# A minibinder against phosphoglycerate mutase

A histidine with arginines gathered around it marks this site on phosphoglycerate mutase from an Alphaproteobacteria bacterium. The binder is a helical miniprotein of 73 residues. Nothing here is measured: both the structures and the effects on binding are computed predictions.

Target sequence: MKRLFLLRHAKAGFATSDHARPLAKRGKRDAFWLGQYLKKSNLLPDYVLCSSAKRAKESLSQLSDGAGISVPTHFYKDLYLASAEHMTRKIQSLDININAPMIIGHNPGLSMLFHNLAKNPPKDDRSLKYPTCMVSILDFDIDNWSDLKTNGGQLVACIIPSDRIGQ

Starting binder: QFDFEFDDDFLDRLWNSGDPEARRLLRRALSAIDRANESRESGDAEAVREDERRLREAWNALRDYILRRRERQ

Backbone model:
């Protein structure tokens, strides 16, 4: 059993370059809340592949603070605006001992990746658009990441912090 | 490192428009980004130059599409 977390970075603010855009105040709130939620729900990854974009790094920082833990992480320049196909290949190359990796990335590639992998993706408009700070969690009945296939992921959860906060 | 003319919020909205031409041009642009990232990591100057050229071509095609679409509004 392998578990994959797909996190779109949280809401970004402005900067002189796209790569350097930080999180907006709402983005920090959402990512921190998500960390708390994942910890409380026992839905934590064991490894993180994070885009080098500032907004992705800050999403991870806030998530880690909210969860009260740090997860082993590698930052990748080639995850900045990566295609679904590139992310698939990167997941397929993961060490067999990584059982619950998280990718922190960008749309539209991340949304496309989710829909390529999920057996039964959610049908509501909100989840289909994959808003900032949404995480989807997919389970695969595989022993090695090299066996990752399209339509192979059983949806465990889709979590959109902005829809949960204030309830 | 890479700075793109259009941010990922805009690219996301373009993808979600559902237009087949827009999606084709976006896939081409994303593929070109992947190749440019790979060649830059390799350190092969010839490959970097070629992949950056292809990236510029893909972005120009996407930009031309966007401009044509705005003129039709």

In the starting model, the binder's first helix brings Asp8, Asp9 and Asp12 to the target's Arg8, His9, Arg21, Arg55 and Asn107, while its Trp15 lies against target Pro108 and Met112. The second helix runs past target Asp78, Leu81, Ser83 and His86. All mutations are in the binder, and each mutant is compared with the parent sequence, meaning the best design up to that point.

## The His9 pocket and outlying glutamates

D8E is predicted to be advantageous. Binder Asp8 already hydrogen-bonds to target His9 and pairs with Arg55. Glutamate keeps these contacts and adds a salt bridge to target Arg8, hydrogen bonds to His106 and the Asn107 backbone, and packing against Leu81 and His106. Its extra methylene probably carries the carboxylate deeper among the pocket's positive charges and hydrogen-bond donors. This mutant becomes the parent sequence.

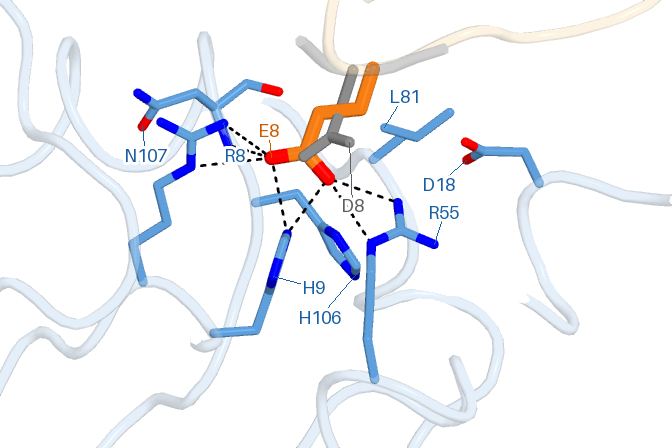
D8E among target Arg8, His9, Arg55, His106 and Asn107, with the old side chain in gray, the new one in orange and target residues in blue. In every panel, a dashed line is a polar contact in that particular model; the text counts only contacts that most of the models share.

E46A leaves predicted affinity about where it was. Binder position 46, in the third helix, has no lasting contact with the target as either residue, and the parent sequence stays.

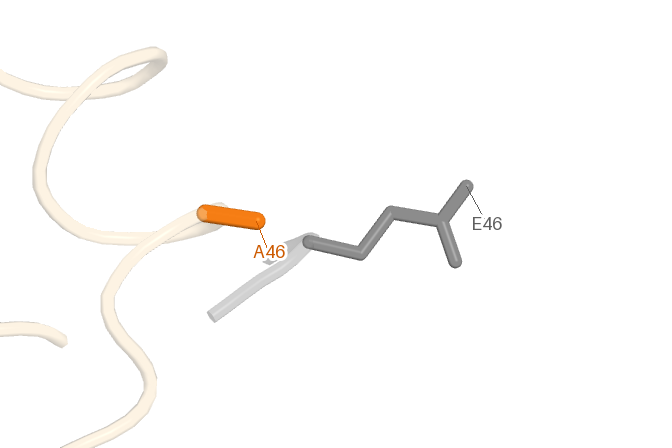
E46A, with no target residue near enough to be drawn.

With E8M, predicted affinity falls sharply. Methionine packs against target Asp18, Leu81 and His106 but gives up the glutamate's salt bridges and hydrogen bonds, and binder Asp9 also loses its pairing with target Arg8. A long nonpolar side chain apparently cannot stand in for the charge.

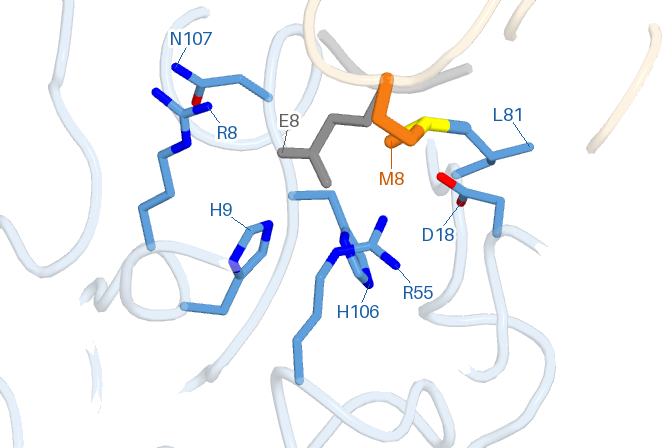
E8M beside target Arg8, His9, Asp18, Arg55, Leu81 and His106.

E41D is predicted to be tolerated, with no real gain. Binder Glu41 lies near the like charge of target Asp78, and the shorter aspartate has no persistent contact. The repulsion seems to matter little, and Glu41 is retained.

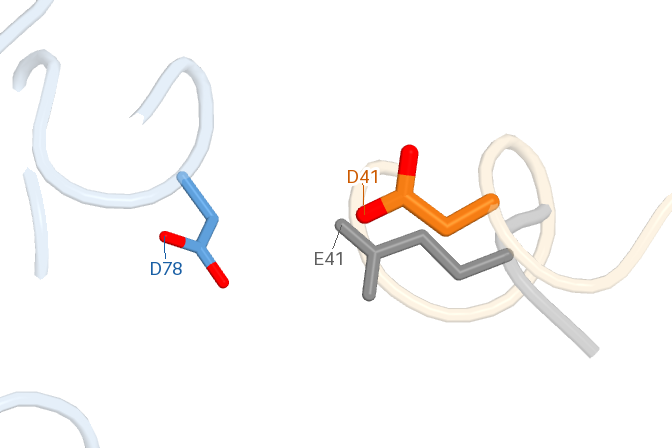
E41D and target Asp78.

F6I/E8H/L26A is a poorer predicted binder. The new His8 keeps the hydrogen bond to the target's Asn107 backbone and packs in the pocket, but forms no salt bridge with its arginines. Binder Ile6 only grazes the target, as Phe6 does, and Ala26 loses the leucine's contact with target Pro108. The missing charge is a likely cause, though the mutations' effects cannot be separated.

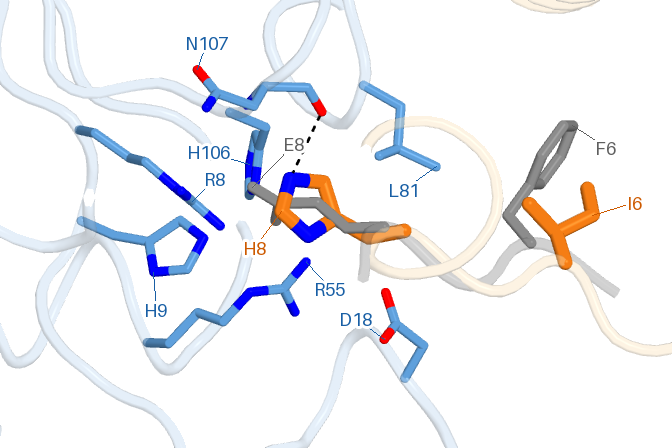
E8H and F6I near target Arg8, His9, Asp18, Arg55 and Leu81.

E8F is predicted to be severely damaging. The mutant cannot be placed on the target with confidence, so its contacts are unknown. A bulky, uncharged ring is presumably a poor match for the polar pocket that holds the glutamate.

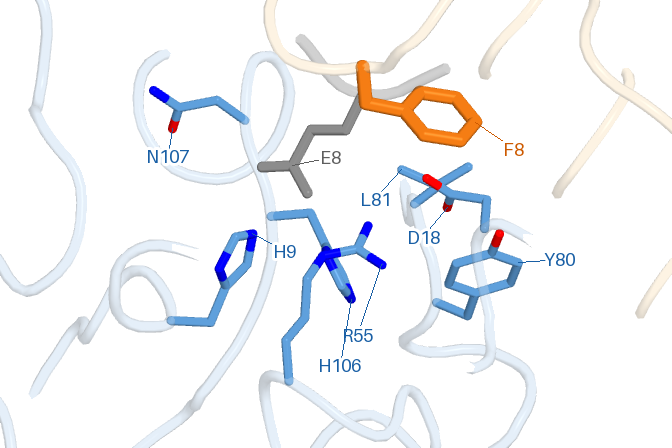
E8F with target His9, Arg55, Tyr80, Leu81, His106 and Asn107.

## Around Ser83 and Asn107

D34E is predicted to destabilize the complex strongly. Binder Asp34 hydrogen-bonds to the side chain and backbone of target Ser83. Glutamate keeps the side-chain bond and gains a hydrogen bond to His86 and a salt bridge to Arg89, but loses the backbone bond. This suggests that the short acid's close fit to Ser83 is worth more than the new partners.

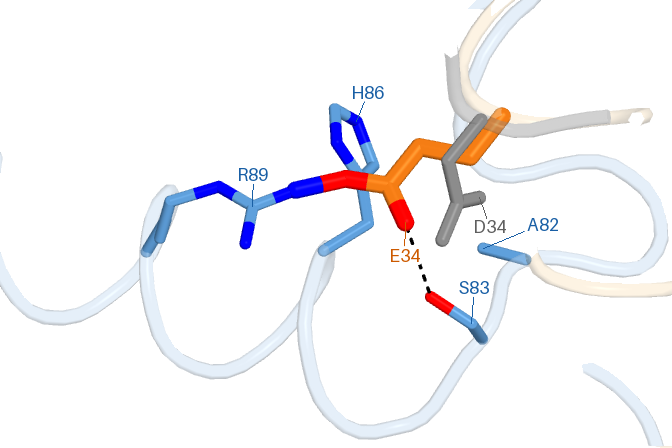
D34E next to target Ala82, Ser83, His86 and Arg89.

D12E/W15F is a much poorer predicted binder. Like the aspartate, binder Glu12 pairs with target Arg8 and hydrogen-bonds to Asn107, and Phe15 rests on Pro108 and Met112 as the tryptophan does. With the partners unchanged, the contacts do not explain the loss.

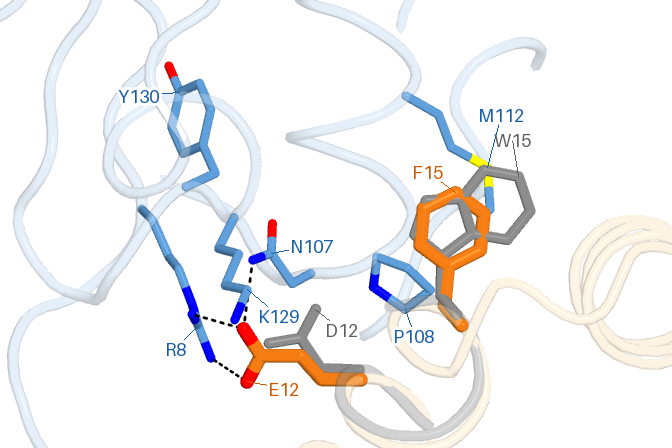
D12E and W15F with target Arg8, Asn107, Pro108 and Met112.

Predicted affinity rises with D7N/L11M. Asparagine removes a negative charge that, in the parent sequence, sits close to target Asp18. Binder Leu11 only brushes target Pro108, whereas the longer, more flexible methionine packs against both Pro108 and Leu81. Either change could be responsible, and the pair goes forward in the new parent sequence.

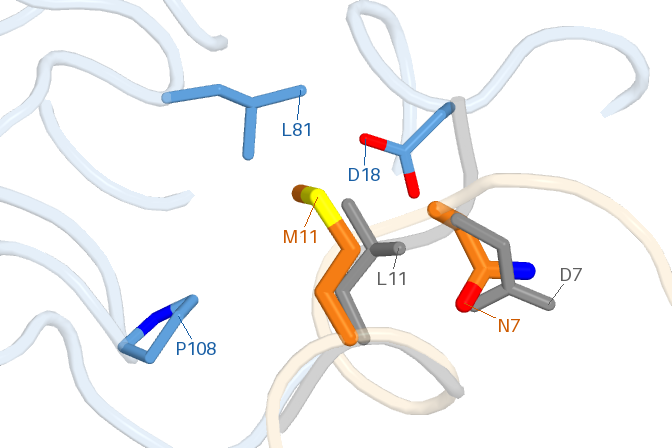
L11M and D7N beside target Asp18, Leu81 and Pro108.

D12E by itself is predicted to be highly damaging. The salt bridge to target Arg8 and the hydrogen bond to Asn107 survive, while the packing against Asn107 goes. That packing is intact in D12E/W15F, so it is at most part of the explanation. The spacing here may simply suit the shorter acid.

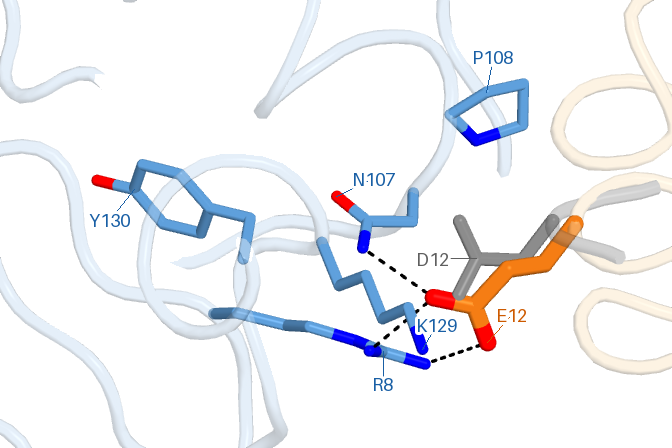
D12E near target Arg8, Asn107 and Pro108.

D12E/W15F/R35A also brings a steep fall in predicted affinity. Binder positions 12 and 15 keep their partners, and position 35 has no stable contact before or after. Since D12E alone is enough for a large loss, the mutant says little about the other two mutations.

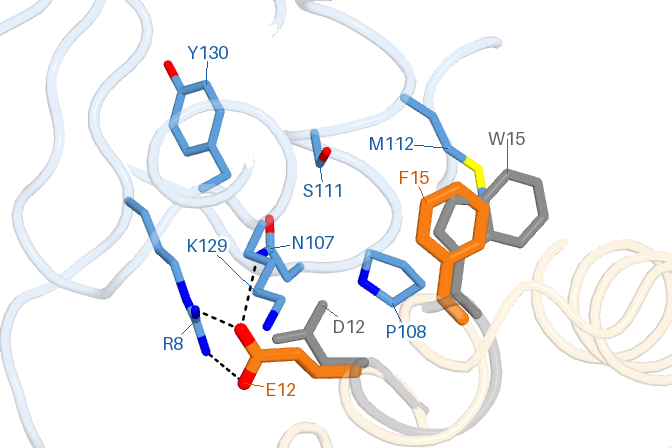
D12E and W15F among target Arg8, Asn107, Pro108, Ser111 and Met112.

## The Leu81 face

I33K is predicted to be roughly neutral and is not kept. Binder Ile33 packs against target Leu81, while lysine only skims Tyr80, Leu81 and Ala82. Binder Asn37 leaves target Asp78, but new contacts may compensate, including Leu30 with target Pro108 and a hydrogen bond from Glu38 to target His86.

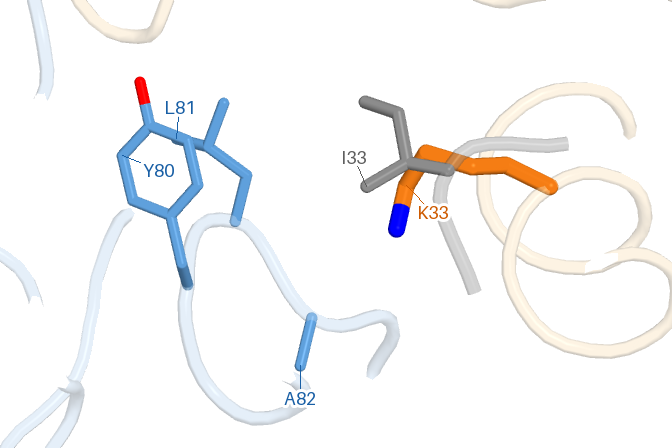
I33K alongside target Tyr80, Leu81 and Ala82.

L30F/L55A is predicted to destabilize the complex considerably. Binder Leu30 rests lightly on target Leu81, Ser83, Pro108 and Met112. Phenylalanine presses against Ser83 and Pro108, while binder Asp34 loses its bond to the Ser83 backbone and comes near the like charge of target Glu85. The ring may crowd the interface. Binder position 55 makes no regular contact, although shrinking it could affect the binder's own fold.

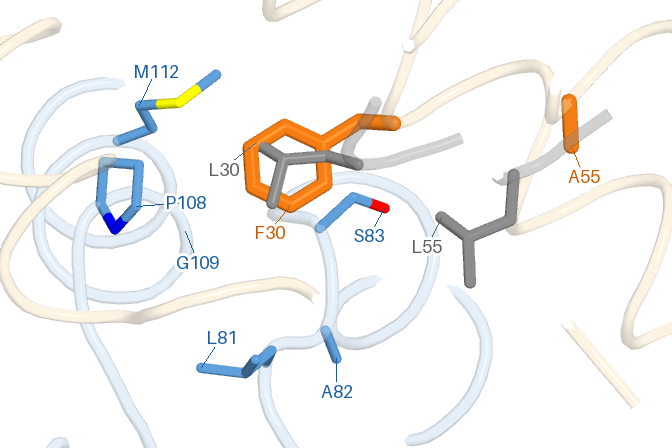
L30F and L55A, with target Leu81, Ser83, Pro108 and Met112 drawn.

F6Y makes no appreciable difference to predicted binding. Phe6, in the binder's opening loop, has no sustained contact in this parent sequence, and tyrosine only just reaches target Asp18, Tyr80 and Leu81. The phenylalanine stays.

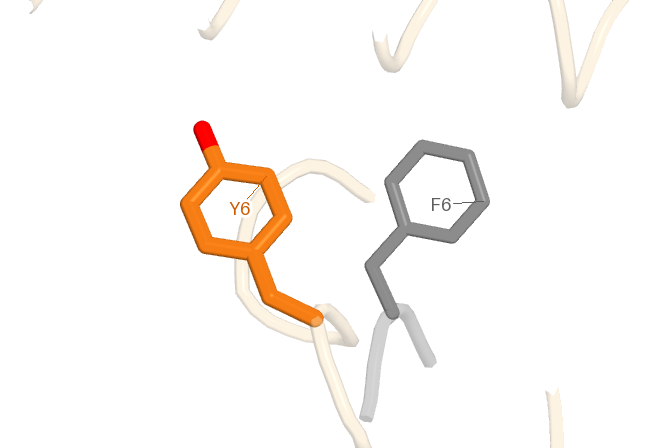
F6Y, shown without target residues because none is close enough.

For F6Y/L30F/I33K, predicted affinity falls. Binder Tyr6 stays clear of the target, Phe30 again packs on target Ser83 and Pro108, and Lys33 loosens the contact with Leu81. Binder Met11 also comes away from Leu81 and Pro108. F6Y and I33K are each tolerated alone, which points toward L30F without excluding a combined effect.

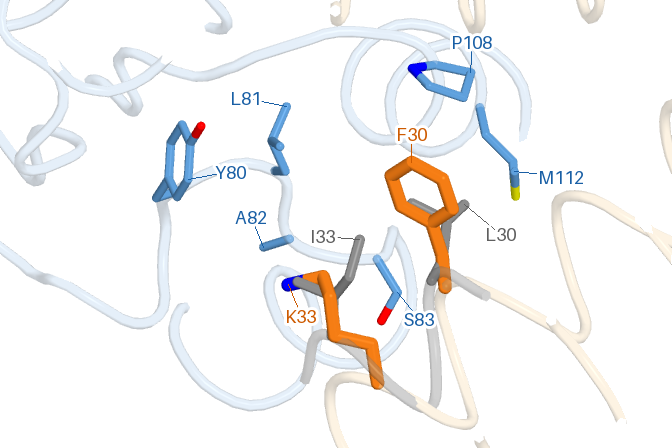
L30F and I33K facing target Tyr80, Leu81, Ser83, Pro108 and Met112.

## From Arg8 to Pro108

D12E/R54A is predicted to be very damaging. Binder Glu12 keeps its polar contacts with target Arg8 and Asn107 but no longer packs on Asn107, and position 54 has no consistent contact either way. The result matches that of D12E alone.

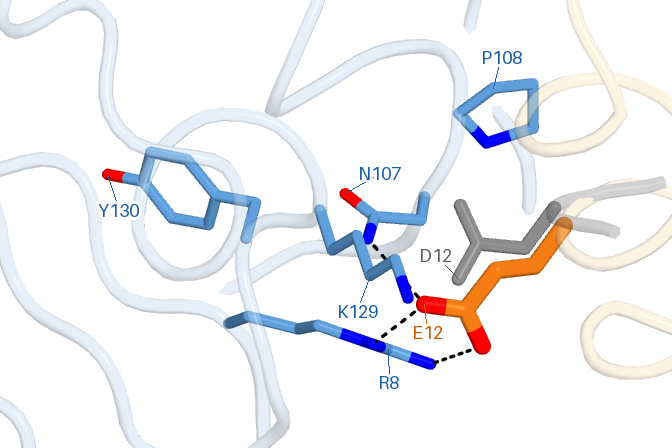
D12E with target Arg8, Asn107, Pro108 and Lys129.

E8I/L30K/E38S is a far poorer predicted binder, and its placement on the target is too uncertain to read contacts from. It removes the carboxylate from the pocket, puts a charge where binder Leu30 meets a largely nonpolar patch, and shortens Glu38, which lightly touches target His86 and Arg89. Given E8M and E8F, losing Glu8 could be sufficient.

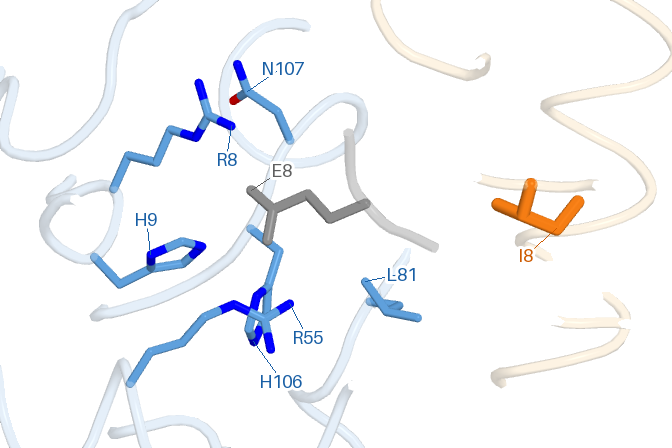
E8I overlaid on the parent's pose, with target Arg8, His9, Arg55 and His106.

L30F alone is predicted to destabilize the complex. The ring packs more closely than leucine against target Ala82, Ser83 and Pro108, but binder Asp34 loses its bond to the Ser83 backbone and its contact with His86. Every Phe30 mutant fares worse, which suggests that the ring is too large and unsettles neighboring contacts.

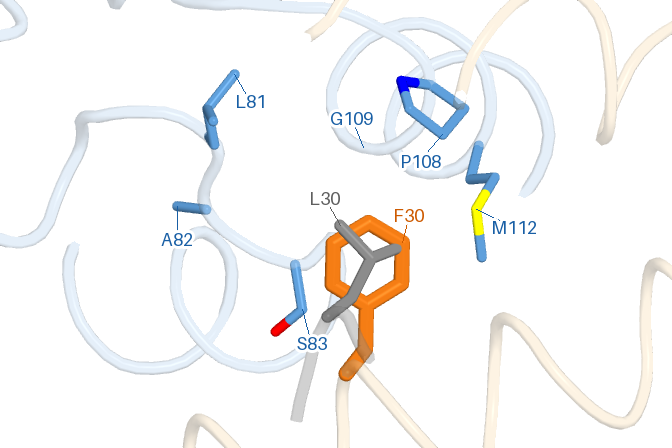
L30F among target Leu81, Ala82, Ser83, Pro108 and Met112.

P20A/L26I/A29V is predicted to stabilize the complex and becomes the parent sequence. Binder positions 20 and 29 have no lasting target contact, and Ile26 touches target Pro108 more lightly than leucine does. Binder Asn16 gains packing on target Lys129, while Met11 loses it on Pro108. These contacts offer no clear explanation. The binder's second helix may settle differently, but no single mutation can be credited.

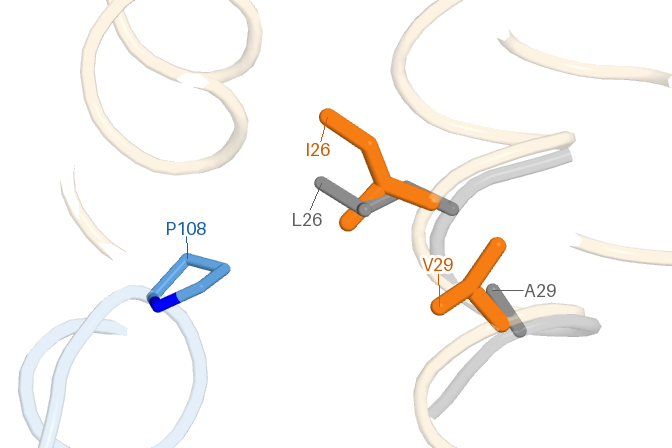
L26I and A29V with target Pro108.

## What the site asks of a binder

The best design overall carries D7N/D8E/L11M/P20A/L26I/A29V. It is a far better predicted binder than the starting design, and its interface is modelled with confidence.

Best sequence: QFDFEFNEDFMDRLWNSGDAEARRLIRRVLSAIDRANESRESGDAEAVREDERRLREAWNALRDYILRRRERQ

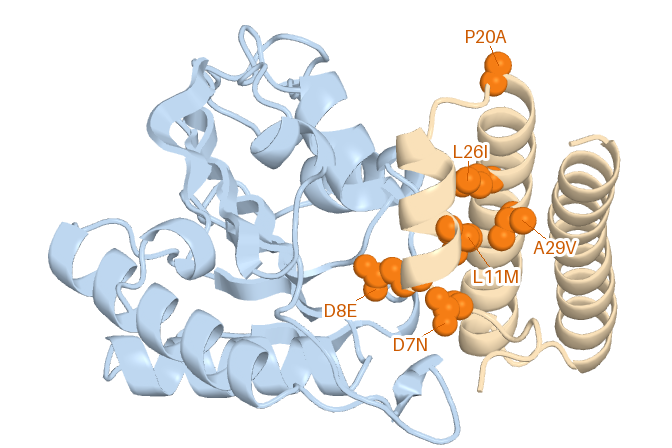
The whole complex, with the target in pale blue, the binder in pale orange and the side chains that differ from the start as orange spheres.

The predictions favor acids of particular lengths at binder positions 8, 12 and 34. Position 8 does best with glutamate, which reaches target Arg8, His9, Arg55, His106 and the Asn107 backbone. Aspartate is preferred at 12, against target Arg8 and Asn107, and at 34, where it holds the side chain and backbone of target Ser83. Binder Asp9, never varied, adds salt bridges to target Arg8 and Arg21.

Around these acids, the favored design lays nonpolar side chains on the target: Phe6, Met11 and Ile33 on Leu81, Trp15 on Pro108 and Met112, and Leu30 on Ser83. It also has a neutral Asn7 near target Asp18, though Asn7 and Met11 are supported only as a pair. Binder positions 6, 33, 41 and 46 accept the single substitutions tried.

The predictions argue against an uncharged residue at binder position 8, glutamate at 12 or 34, and phenylalanine at 30. At the last two positions, new contacts come with lower predicted affinity, so fit appears to matter more than added reach or bulk.